Engineer: The target is a transglycosylase-like protein with an SLT domain, from Bradyrhizobium.

Target sequence: MAGVDDIIARESAGDPNATNSRSSAGGLGQFIDSTWLDMLQRHRPDLLQGRSRADLLQLKFDPQLSKDMTAAYAADNNAVLSKAGIPITPGATYLAHFAGPQGAVNVMNADPATPVSAILDRSAITSNPFLRNMSAADLRAWADGKKSQKGTKPTQGPVPDTVPTPELGNIFAQLAPVSLPALTVPSAQPQLATPLVGSGPTFSYIPELLKRQKALS

Starting nanobody binder: DVQLVESGGGLVQAGGSLGLSCAASGTTLDRNTWGWYRQAPGKQREMVATSFGETYADYADSAKGRFTISRDNAKNTVYLQMNSLKPEDTAVYYCNYESAESRASGPDYWGQGTQVTVSS

A model of the two together, with the target as the first chain:
């Protein structure tokens, strides 16, 4: 889909290994961890079976899966925009990718002069400092691909936890690959070194604990 | 705004059990990610357990088999049952909630933390 390729170009420049220093955003679509896990639950619940959170999060770096999830997110978001009466344009679709569908509705409906800090959540401003001085009109123009606002997109990647090593290449060596369909299963292991900020979950296995819980009741 | 209220921390002997809870208010959390993290003195905060969706849970290796995360979506409350506690489990335990609403935000909400102390 042409809009998906545009989102990917804007978010990651087509780099399936892109990361972000101010958030957990990663991969072609630059999904943060919680959005990625929610999208897997909604659209690929089969992938949750038997995978740790670290494995699920590593899947955001699979090129085909990340592209598929970007398309699914755009479709989900466009349904919200349509229900709210917002015309579906490439800029509106990208704004919904960036700010979430409700954030996009709120920005599109705001008075053009309204500061973005009054519309989007404080954490969005903290993670994206370039928003600090934008109006709703500025953010809409930015989403349309205009680069005239102050402090264009930051070029910094995320800060993965306390980067013990830039072992992003090391993580890739542990995870085999490439061009895998739904399953780039190799991996693994431990979550990517626990970030100083949080990370998420996998299918639970609790038979032993259930036996103990039953004993307590 | 979202608030997280933790409870259940305290002092317990090694081998004992303790249950933590974290109640969120201010939104519906059924599509979001929950977690329990801990930080011992002089160490970095680490994930202990996490959950999203109806049934998904994952655990740090140090917690597997001993700890169970669970949730009650109707109460927006997440629980951590900790069994077979060891002195190295001594830490401040934090509840964490991450919204899935936006790629732009990293809206981490954290509780104030609750102390768990395991005596040998």
């Amino acid at each position: 889909m042409a809009g998906v390729d545009d989102i990917i170009a804007r978010e990651s420049a087509g780099d399936p290994n892109a990361t972000n220093s101010r958030s957990s955003a990663g991969g072609l679509g630059q999904f943060i961890d919680s959005t990625w896990l929610d999208m897997l639950q909604r659209h690929r619940p089969d992938l949750l079976q038997g995978r740790s959170r670290a494995d699920l999060l590593q899947l955001k770096f699979d090129p085909q899966l990340s592209k598929d999830m970007t398309a699914a997110y755009a479709a989900d978001n466009n349904a919200v925009l349509s229900k709210a009466g917002i015309p579906i344009t490439p800029g509106a679709t990208y704004l919904a990718h960036f700010a979430g569908p409700q954030g996009a509705v709120n920005v599109m409906n705001a008075d053009p002069a309204t500061p973005v800090s009054a519309i989007l959540d404080r954490s969005a401003i903290t993670s994206n400092p370039f928003l600090r001085n934008m109006s709703a009109a500025d953010l809409r123009a930015w989403a349309d691909g205009k680069k005239s606002q102050k402090g264009t997109k930051p070029t910094q990647g995320p800060v993965p936890d306390t980067v013990p090593t830039p072992e992003l290449g090391n993580i890739f060596a542990q995870l085999a690959p490439v061009s895998l369909p739904a399953l780039t299963v190799p991996s693994a292991q431990p979550q990517l070194a626990t970030p100083l900020v949080g990370s998420g979950p996998t299918f639970s296995y609790i038979p032993e604990l259930l036996k103990r819980q039953k004993a307590l009741s | 705004d979202v608030q997280l209220v933790e409870s259940g921390g305290g002092l317990v002997q090694a081998g004992g059990s303790l249950g933590l809870s974290c109640a969120a208010s201010g939104t519906t959390l059924d599509r979001n990610t929950w977690g329990w993290y801990r930080q011992a003195p002089g160490k970095q905060r680490e994930m202990v357990a996490t959950s999203f969706g109806e049934t998904y849970a994952d655990y740090a290796d140090s917690a597997k088999g001993r700890f169970t995360i669970s949730r009650d979506n109707a109460k927006n409350t997440v629980y951590l049952q900790m069994n077979s506690l060891k002195p190295e489990d001594t830490a401040v335990y934090y509840c964490n909630y991450e919204s899935a609403e936006s790629r732009a935000s990293g809206p981490d909400y954290w509780g104030q933390g609750t102390q768990v102390t395991v005596s040998s």

Analyst: All structures and changes in binding here are predictions, not measurements.

Engineer: I'm thinking about alanine 100 to aspartate for the binder. Worth it?

Analyst: Probably not; binding is predicted to fall sharply. Ala100, in the binder's CDR3 loop, rests against the target's Ser34 and Asp38. With aspartate, the binder cannot be placed reliably, plausibly because a negative charge beside Asp38 is repelled. The starting sequence remains the working design.

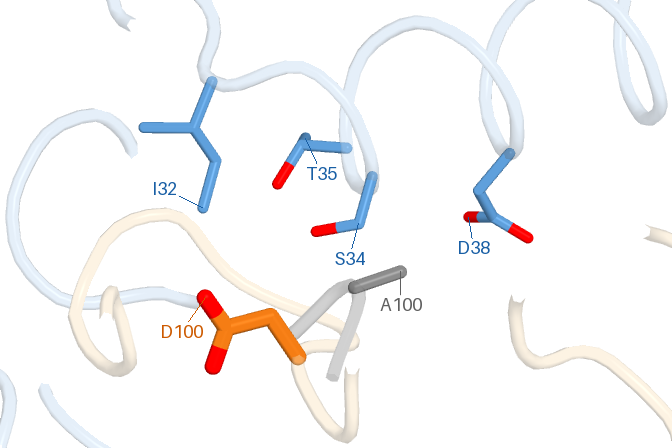
Alanine 100 to aspartate, overlaid on the earlier pose, with the old side chain gray, the new one orange, and target residues including Ser34 and Asp38 blue. Each close-up shows one of several predicted models, with close polar atoms joined by dashes; the text counts only contacts that most of the models share.

Engineer: If alanine 57 to glycine were the only difference from the working design, would binding remain the same?

Analyst: Yes, it is expected to stay about the same. Neither residue at this CDR2 position keeps steady contact with the target. The binder shifts and its Asp108 meets the target's Ser123, with no evident benefit. Ala57 stays.

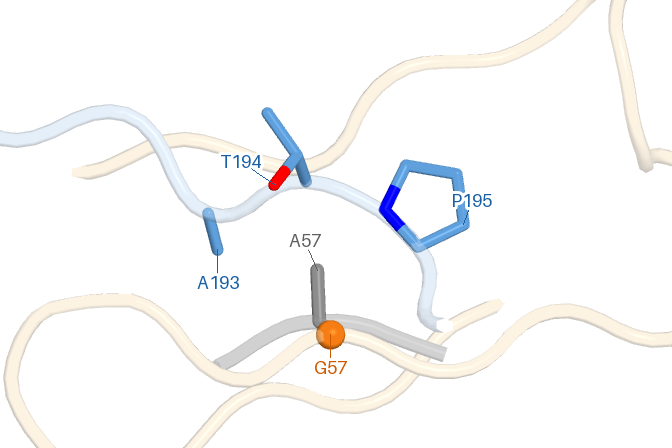
Alanine 57 to glycine, overlaid on the new pose, with target Ala193, Thr194 and Pro195.

Engineer: Is tyrosine 56 to threonine, together with glutamate 101 to tryptophan, likely to make the binder stickier?

Analyst: No, it is predicted to be far less sticky. Tyr56 in CDR2 hydrogen-bonds to the target backbone at Arg51 and Arg53 and leans on the target's Leu56. Glu101 in CDR3 only grazes the target's Tyr73, Ala99, Gly100 and Pro101. The variant has no dependable bound arrangement. Threonine may be too short to replace tyrosine, or tryptophan too bulky, but their effects cannot be separated. Neither is kept.

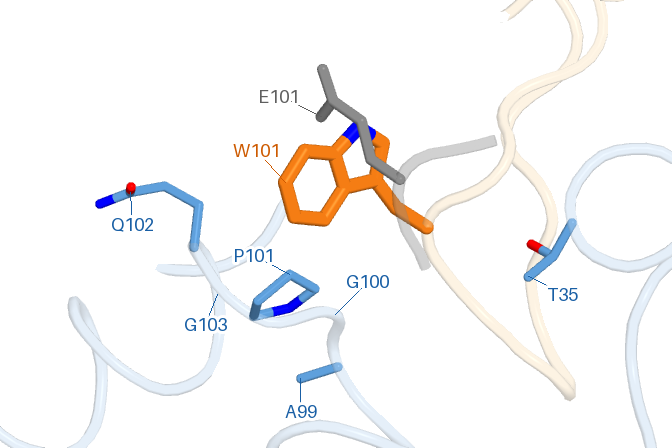
Glutamate 101 to tryptophan, overlaid on the earlier pose, with target Ala99, Gly100 and Pro101.

Engineer: Would a variant with threonine 55 to proline and glutamate 98 to arginine be a stronger or weaker candidate?

Analyst: Much weaker, the prediction suggests. Thr55 in CDR2 has no lasting target contact, and Glu98 in CDR3 just brushes the target's Asp33, Ser34 and Arg53. With both mutations, no convincing complex emerges. Proline might distort the backbone beside the binder's Tyr56, or arginine might repel the target's Arg53. Both are dropped.

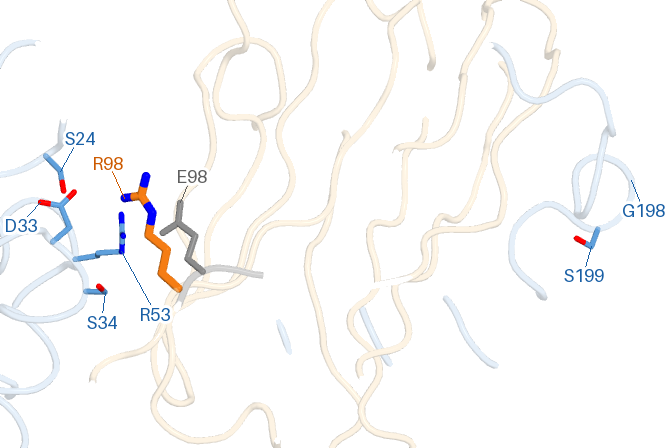
Glutamate 98 to arginine, with target Asp33, Ser34 and Arg53.

Engineer: Is serine 102 to phenylalanine an upgrade?

Analyst: No, a predicted downgrade. Ser102 in CDR3 hydrogen-bonds to the backbone of the target's Phe98 and sits against its Ala99. Phenylalanine instead lies against the target's Asp121 and bonds through its own backbone to the target's Thr35. The binder moves, and its Ser105 backbone gains a bond to the target's Ser123. The new contacts apparently do not repay the lost ones, so Ser102 stays.

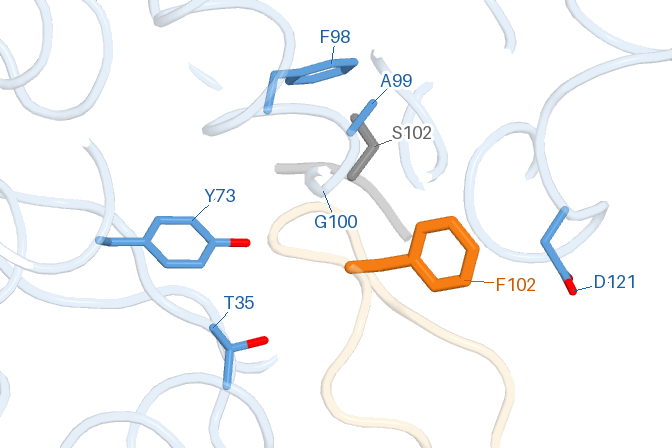
Serine 102 to phenylalanine, with target Thr35, Phe98, Ala99 and Asp121.

Engineer: Characterise the binding outcome of threonine 33 to tyrosine.

Analyst: Impaired binding is predicted. Thr33 in CDR1 hardly reaches the target's Ser34 and Leu37. Tyrosine presses against both and against the target's Arg53, to which it also hydrogen-bonds. However, the binder shifts, and its Phe52 loses contact with the target's Leu56. The large ring may gain local contacts at the expense of the surrounding fit. It is not kept.

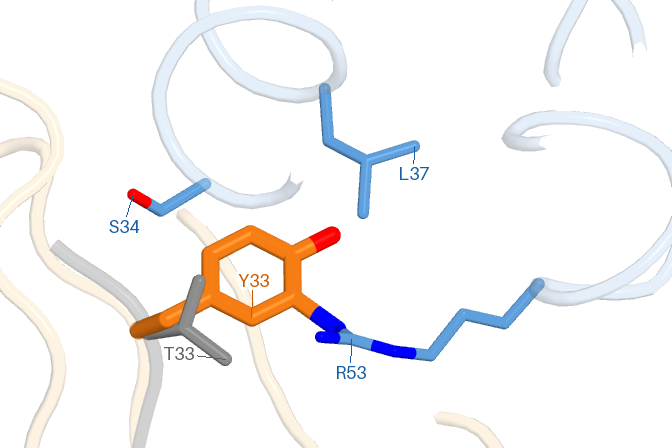
Threonine 33 to tyrosine, overlaid on the new pose, with target Ser34, Leu37 and Arg53.

Engineer: What about tyrosine 59 to leucine? Worth it?

Analyst: Not for binding; no real change is expected. The pose moves, but neither side chain at this CDR2 position steadily engages the target, which probably explains the indifference. Tyr59 stays.

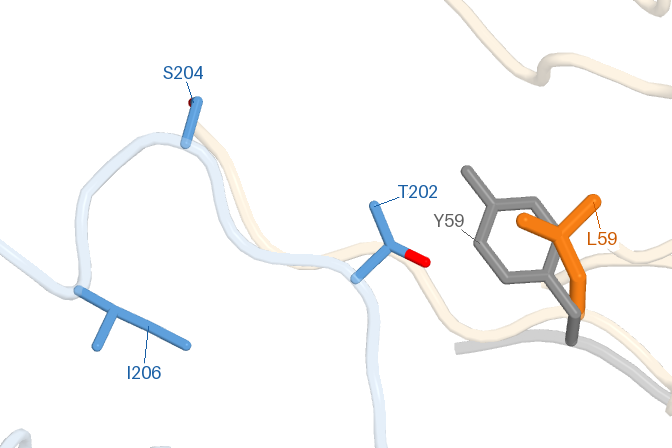
Tyrosine 59 to leucine, with target Thr202, Ser204 and Ile206.

Engineer: If threonine 33 to valine were the only difference, would binding remain the same?

Analyst: No, it is predicted to increase. Valine is about the size of threonine, with a methyl in place of the hydroxyl. As the pose adjusts, glancing contact with the target's Ser34 and Leu37 becomes proper packing. A nonpolar surface probably suits that leucine, and the tyrosine result suggests it must also be compact. Val33 joins the working design.

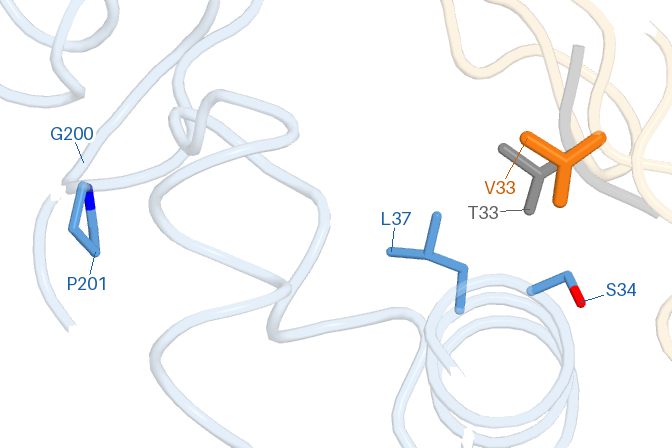
Threonine 33 to valine, with target Ser34 and Leu37.

Engineer: Is proline 107 to leucine likely to make the binder stickier?

Analyst: No, predicted binding is essentially unchanged. Pro107 in CDR3 skims the target's Ser123, whereas leucine settles against it. In the shifted pose, the binder's Ser105 also hydrogen-bonds to the target's Asp121. The contacts do not explain why these additions bring no gain. Leucine is not adopted.

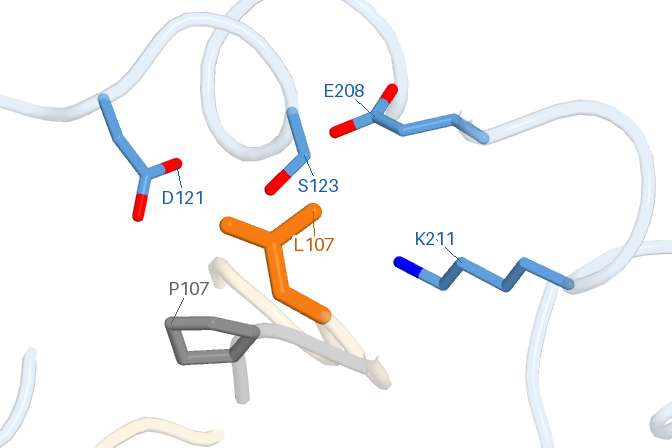
Proline 107 to leucine, overlaid on the new pose, with target Asp121 and Ser123.

Engineer: Would serine 102 to histidine plus proline 107 to leucine make a stronger or weaker candidate?

Analyst: Neither; it is modelled as about equivalent. In the working design, the backbone of the binder's Ser102 now bonds to the target's Thr35. Histidine loses that bond as the binder moves, and only grazes the target's Ile32, Ala99 and Asp121. Meanwhile, the binder's Leu107 rests on the target's Asp121 and Ser123. Loss and gain may cancel, or both may be minor. Neither mutation is kept.

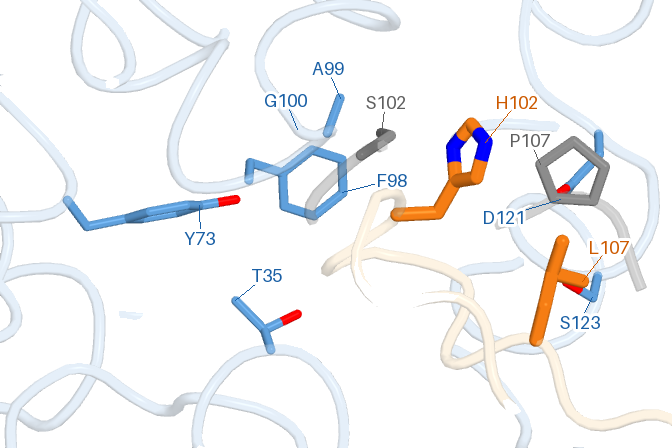
Serine 102 to histidine and proline 107 to leucine, with target Thr35, Ala99, Asp121 and Ser123.

Engineer: Is tyrosine 59 to valine an upgrade?

Analyst: No, more of a sidegrade in the prediction. Position 59 again has no stable target contact before or after. A shift brings the binder's Met47 against the target's Arg53 and the binder's Arg103 against the target's Phe31, while the binder's Ala100 loses its backbone bond to the target's Thr35. The working design keeps Tyr59.

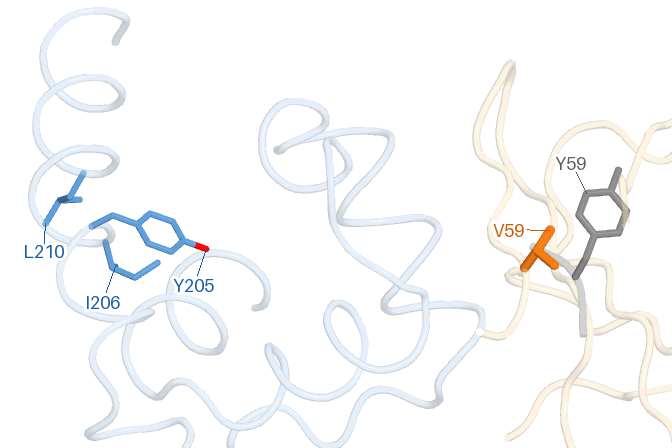
Tyrosine 59 to valine, with target Tyr205, Ile206 and Leu210.

Engineer: Characterise the binding outcome of tyrosine 56 to serine.

Analyst: Severely impaired binding is predicted. Tyrosine bonds to the target backbone at Arg51 and Arg53 and covers the target's Leu56; with serine, the binder finds no reliable placement. Serine retains a hydroxyl, so the ring's reach and packing surface are probably what matter. This also suggests that losing Tyr56 could have been enough to undermine the earlier threonine and tryptophan pair. Tyr56 stays.

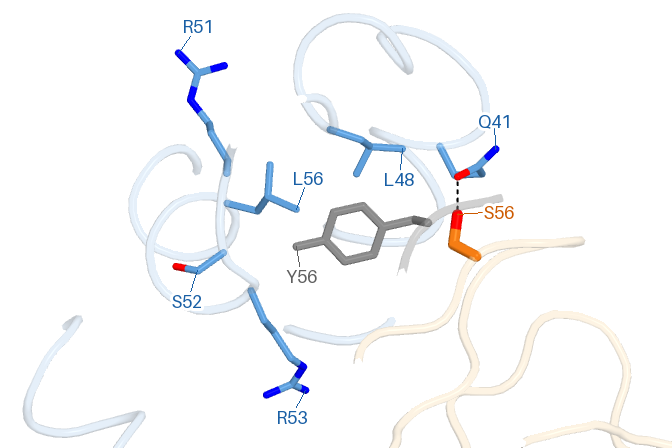
Tyrosine 56 to serine, with target Arg51, Arg53 and Leu56.

Engineer: I'm considering serine 105 to alanine. Worth it?

Analyst: Not for binding; it is expected to hold level. Ser105 in CDR3 hydrogen-bonds to the target's Ser123, while alanine, lacking the hydroxyl, nestles against the target's Ala124. The binder repositions and its Tyr109 bonds to the target's Asp121, which may help compensate. Ser105 is retained.

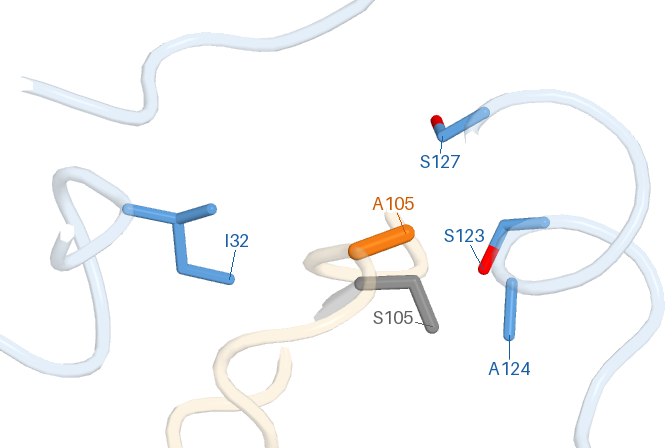
Serine 105 to alanine, with target Ser123, Ala124 and Ser127.

Engineer: If arginine 103 to asparagine were the only difference from the working design, would binding remain the same?

Analyst: No, computed binding increases. Arg103 in CDR3 forms a salt bridge with the target's Glu11 and lies along its Gln30, His97 and Phe98. Asparagine gives up the salt bridge, packs against the target's Phe31 and hydrogen-bonds to the target backbone at Ile32 and His97. Its own backbone also pairs with that of the target's Phe98.

In the adjusted pose, the binder's Ser102 meets the target's Ala99, though the binder's Ala100 loses its backbone bond to the target's Thr35. A short amide can both donate and accept hydrogen bonds, and it may fit these backbone groups better than a long, flexible arginine. Asn103 is carried forward with Val33.

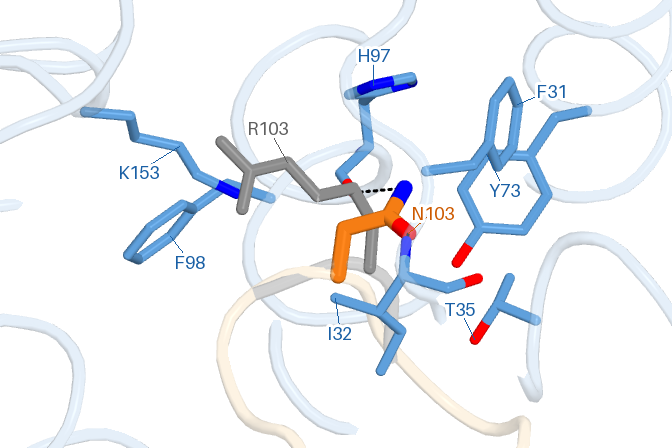
Arginine 103 to asparagine, with target Phe31, Ile32, His97 and Phe98.

Engineer: Is tyrosine 109 to phenylalanine likely to make the binder stickier?

Analyst: No, likely unchanged, going by the prediction. Tyr109 in CDR3 has only marginal contact with the target's Asp121, and after a shift phenylalanine has no steady partner. The hydroxyl seems to contribute little. Tyr109 stays.

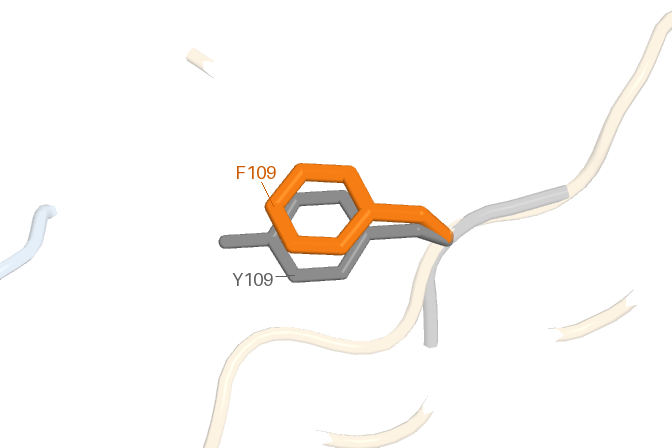
Tyrosine 109 to phenylalanine, overlaid on the new pose, with no target residue close enough to show.

Engineer: Would serine 99 to asparagine with proline 107 to glycine make a stronger or weaker candidate?

Analyst: Stronger, the prediction suggests. Both CDR3 positions keep their contacts: the backbone at 99 bonds to the target's Ser34, and 107 still just brushes the target's Ser123. The differences arise elsewhere as the binder resettles. Its Arg31 packs against the target's Asp38 and its Ala100 regains the backbone bond to the target's Thr35, while its Phe52 leaves the target's Leu56. Glycine might let the loop relax, but neither mutation appears alone, so neither can take the credit. Both are kept.

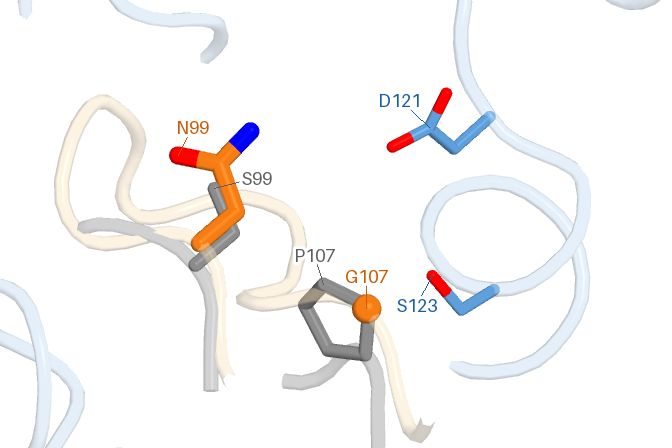
Serine 99 to asparagine and proline 107 to glycine, with target Asp121 and Ser123.

Engineer: Which design is best overall?

Analyst: The one combining threonine 33 to valine, serine 99 to asparagine, arginine 103 to asparagine and proline 107 to glycine. It is predicted to bind far better than the start, with a confidently modelled interface.

Final sequence: DVQLVESGGGLVQAGGSLGLSCAASGTTLDRNVWGWYRQAPGKQREMVATSFGETYADYADSAKGRFTISRDNAKNTVYLQMNSLKPEDTAVYYCNYENAESNASGGDYWGQGTQVTVSS

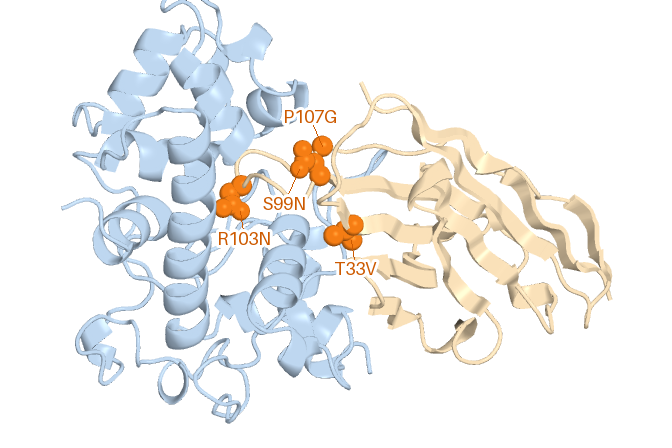
The whole final complex, with the target pale blue, the binder pale orange and the side chains that differ from the start as orange spheres.

Engineer: What does this target want from a binder?

Analyst: In CDR2, the predictions favor tyrosine at 56, long enough to bond to the target backbone at Arg51 and Arg53 while packing on nearby leucines. The binder's Thr50, Phe52 and Asp58 support that patch, and its Arg31 in CDR1 forms a salt bridge with the target's Asp38, though no variant tests those positions. At binder position 33, compact, nonpolar valine is favored against the target's Ser34 and Leu37.

In CDR3, they favor modest side chains and hydrogen bonds involving the backbone: alanine at 100, serine at 102 and asparagine at 103, with Asn103 and Ala104 both pairing with the target's Phe98. The binder's Asn99 and Gly107 are favored as a pair, while the substitutions at 57, 59, 105 and 109 make little difference.

The predictions argue against shortening the binder's Tyr56, placing aspartate at 100 beside the target's Asp38, or using tyrosine at 33 or phenylalanine at 102. They also disfavor proline at 55 combined with arginine at 98. Extra contacts from a larger side chain are not enough on their own to improve predicted binding.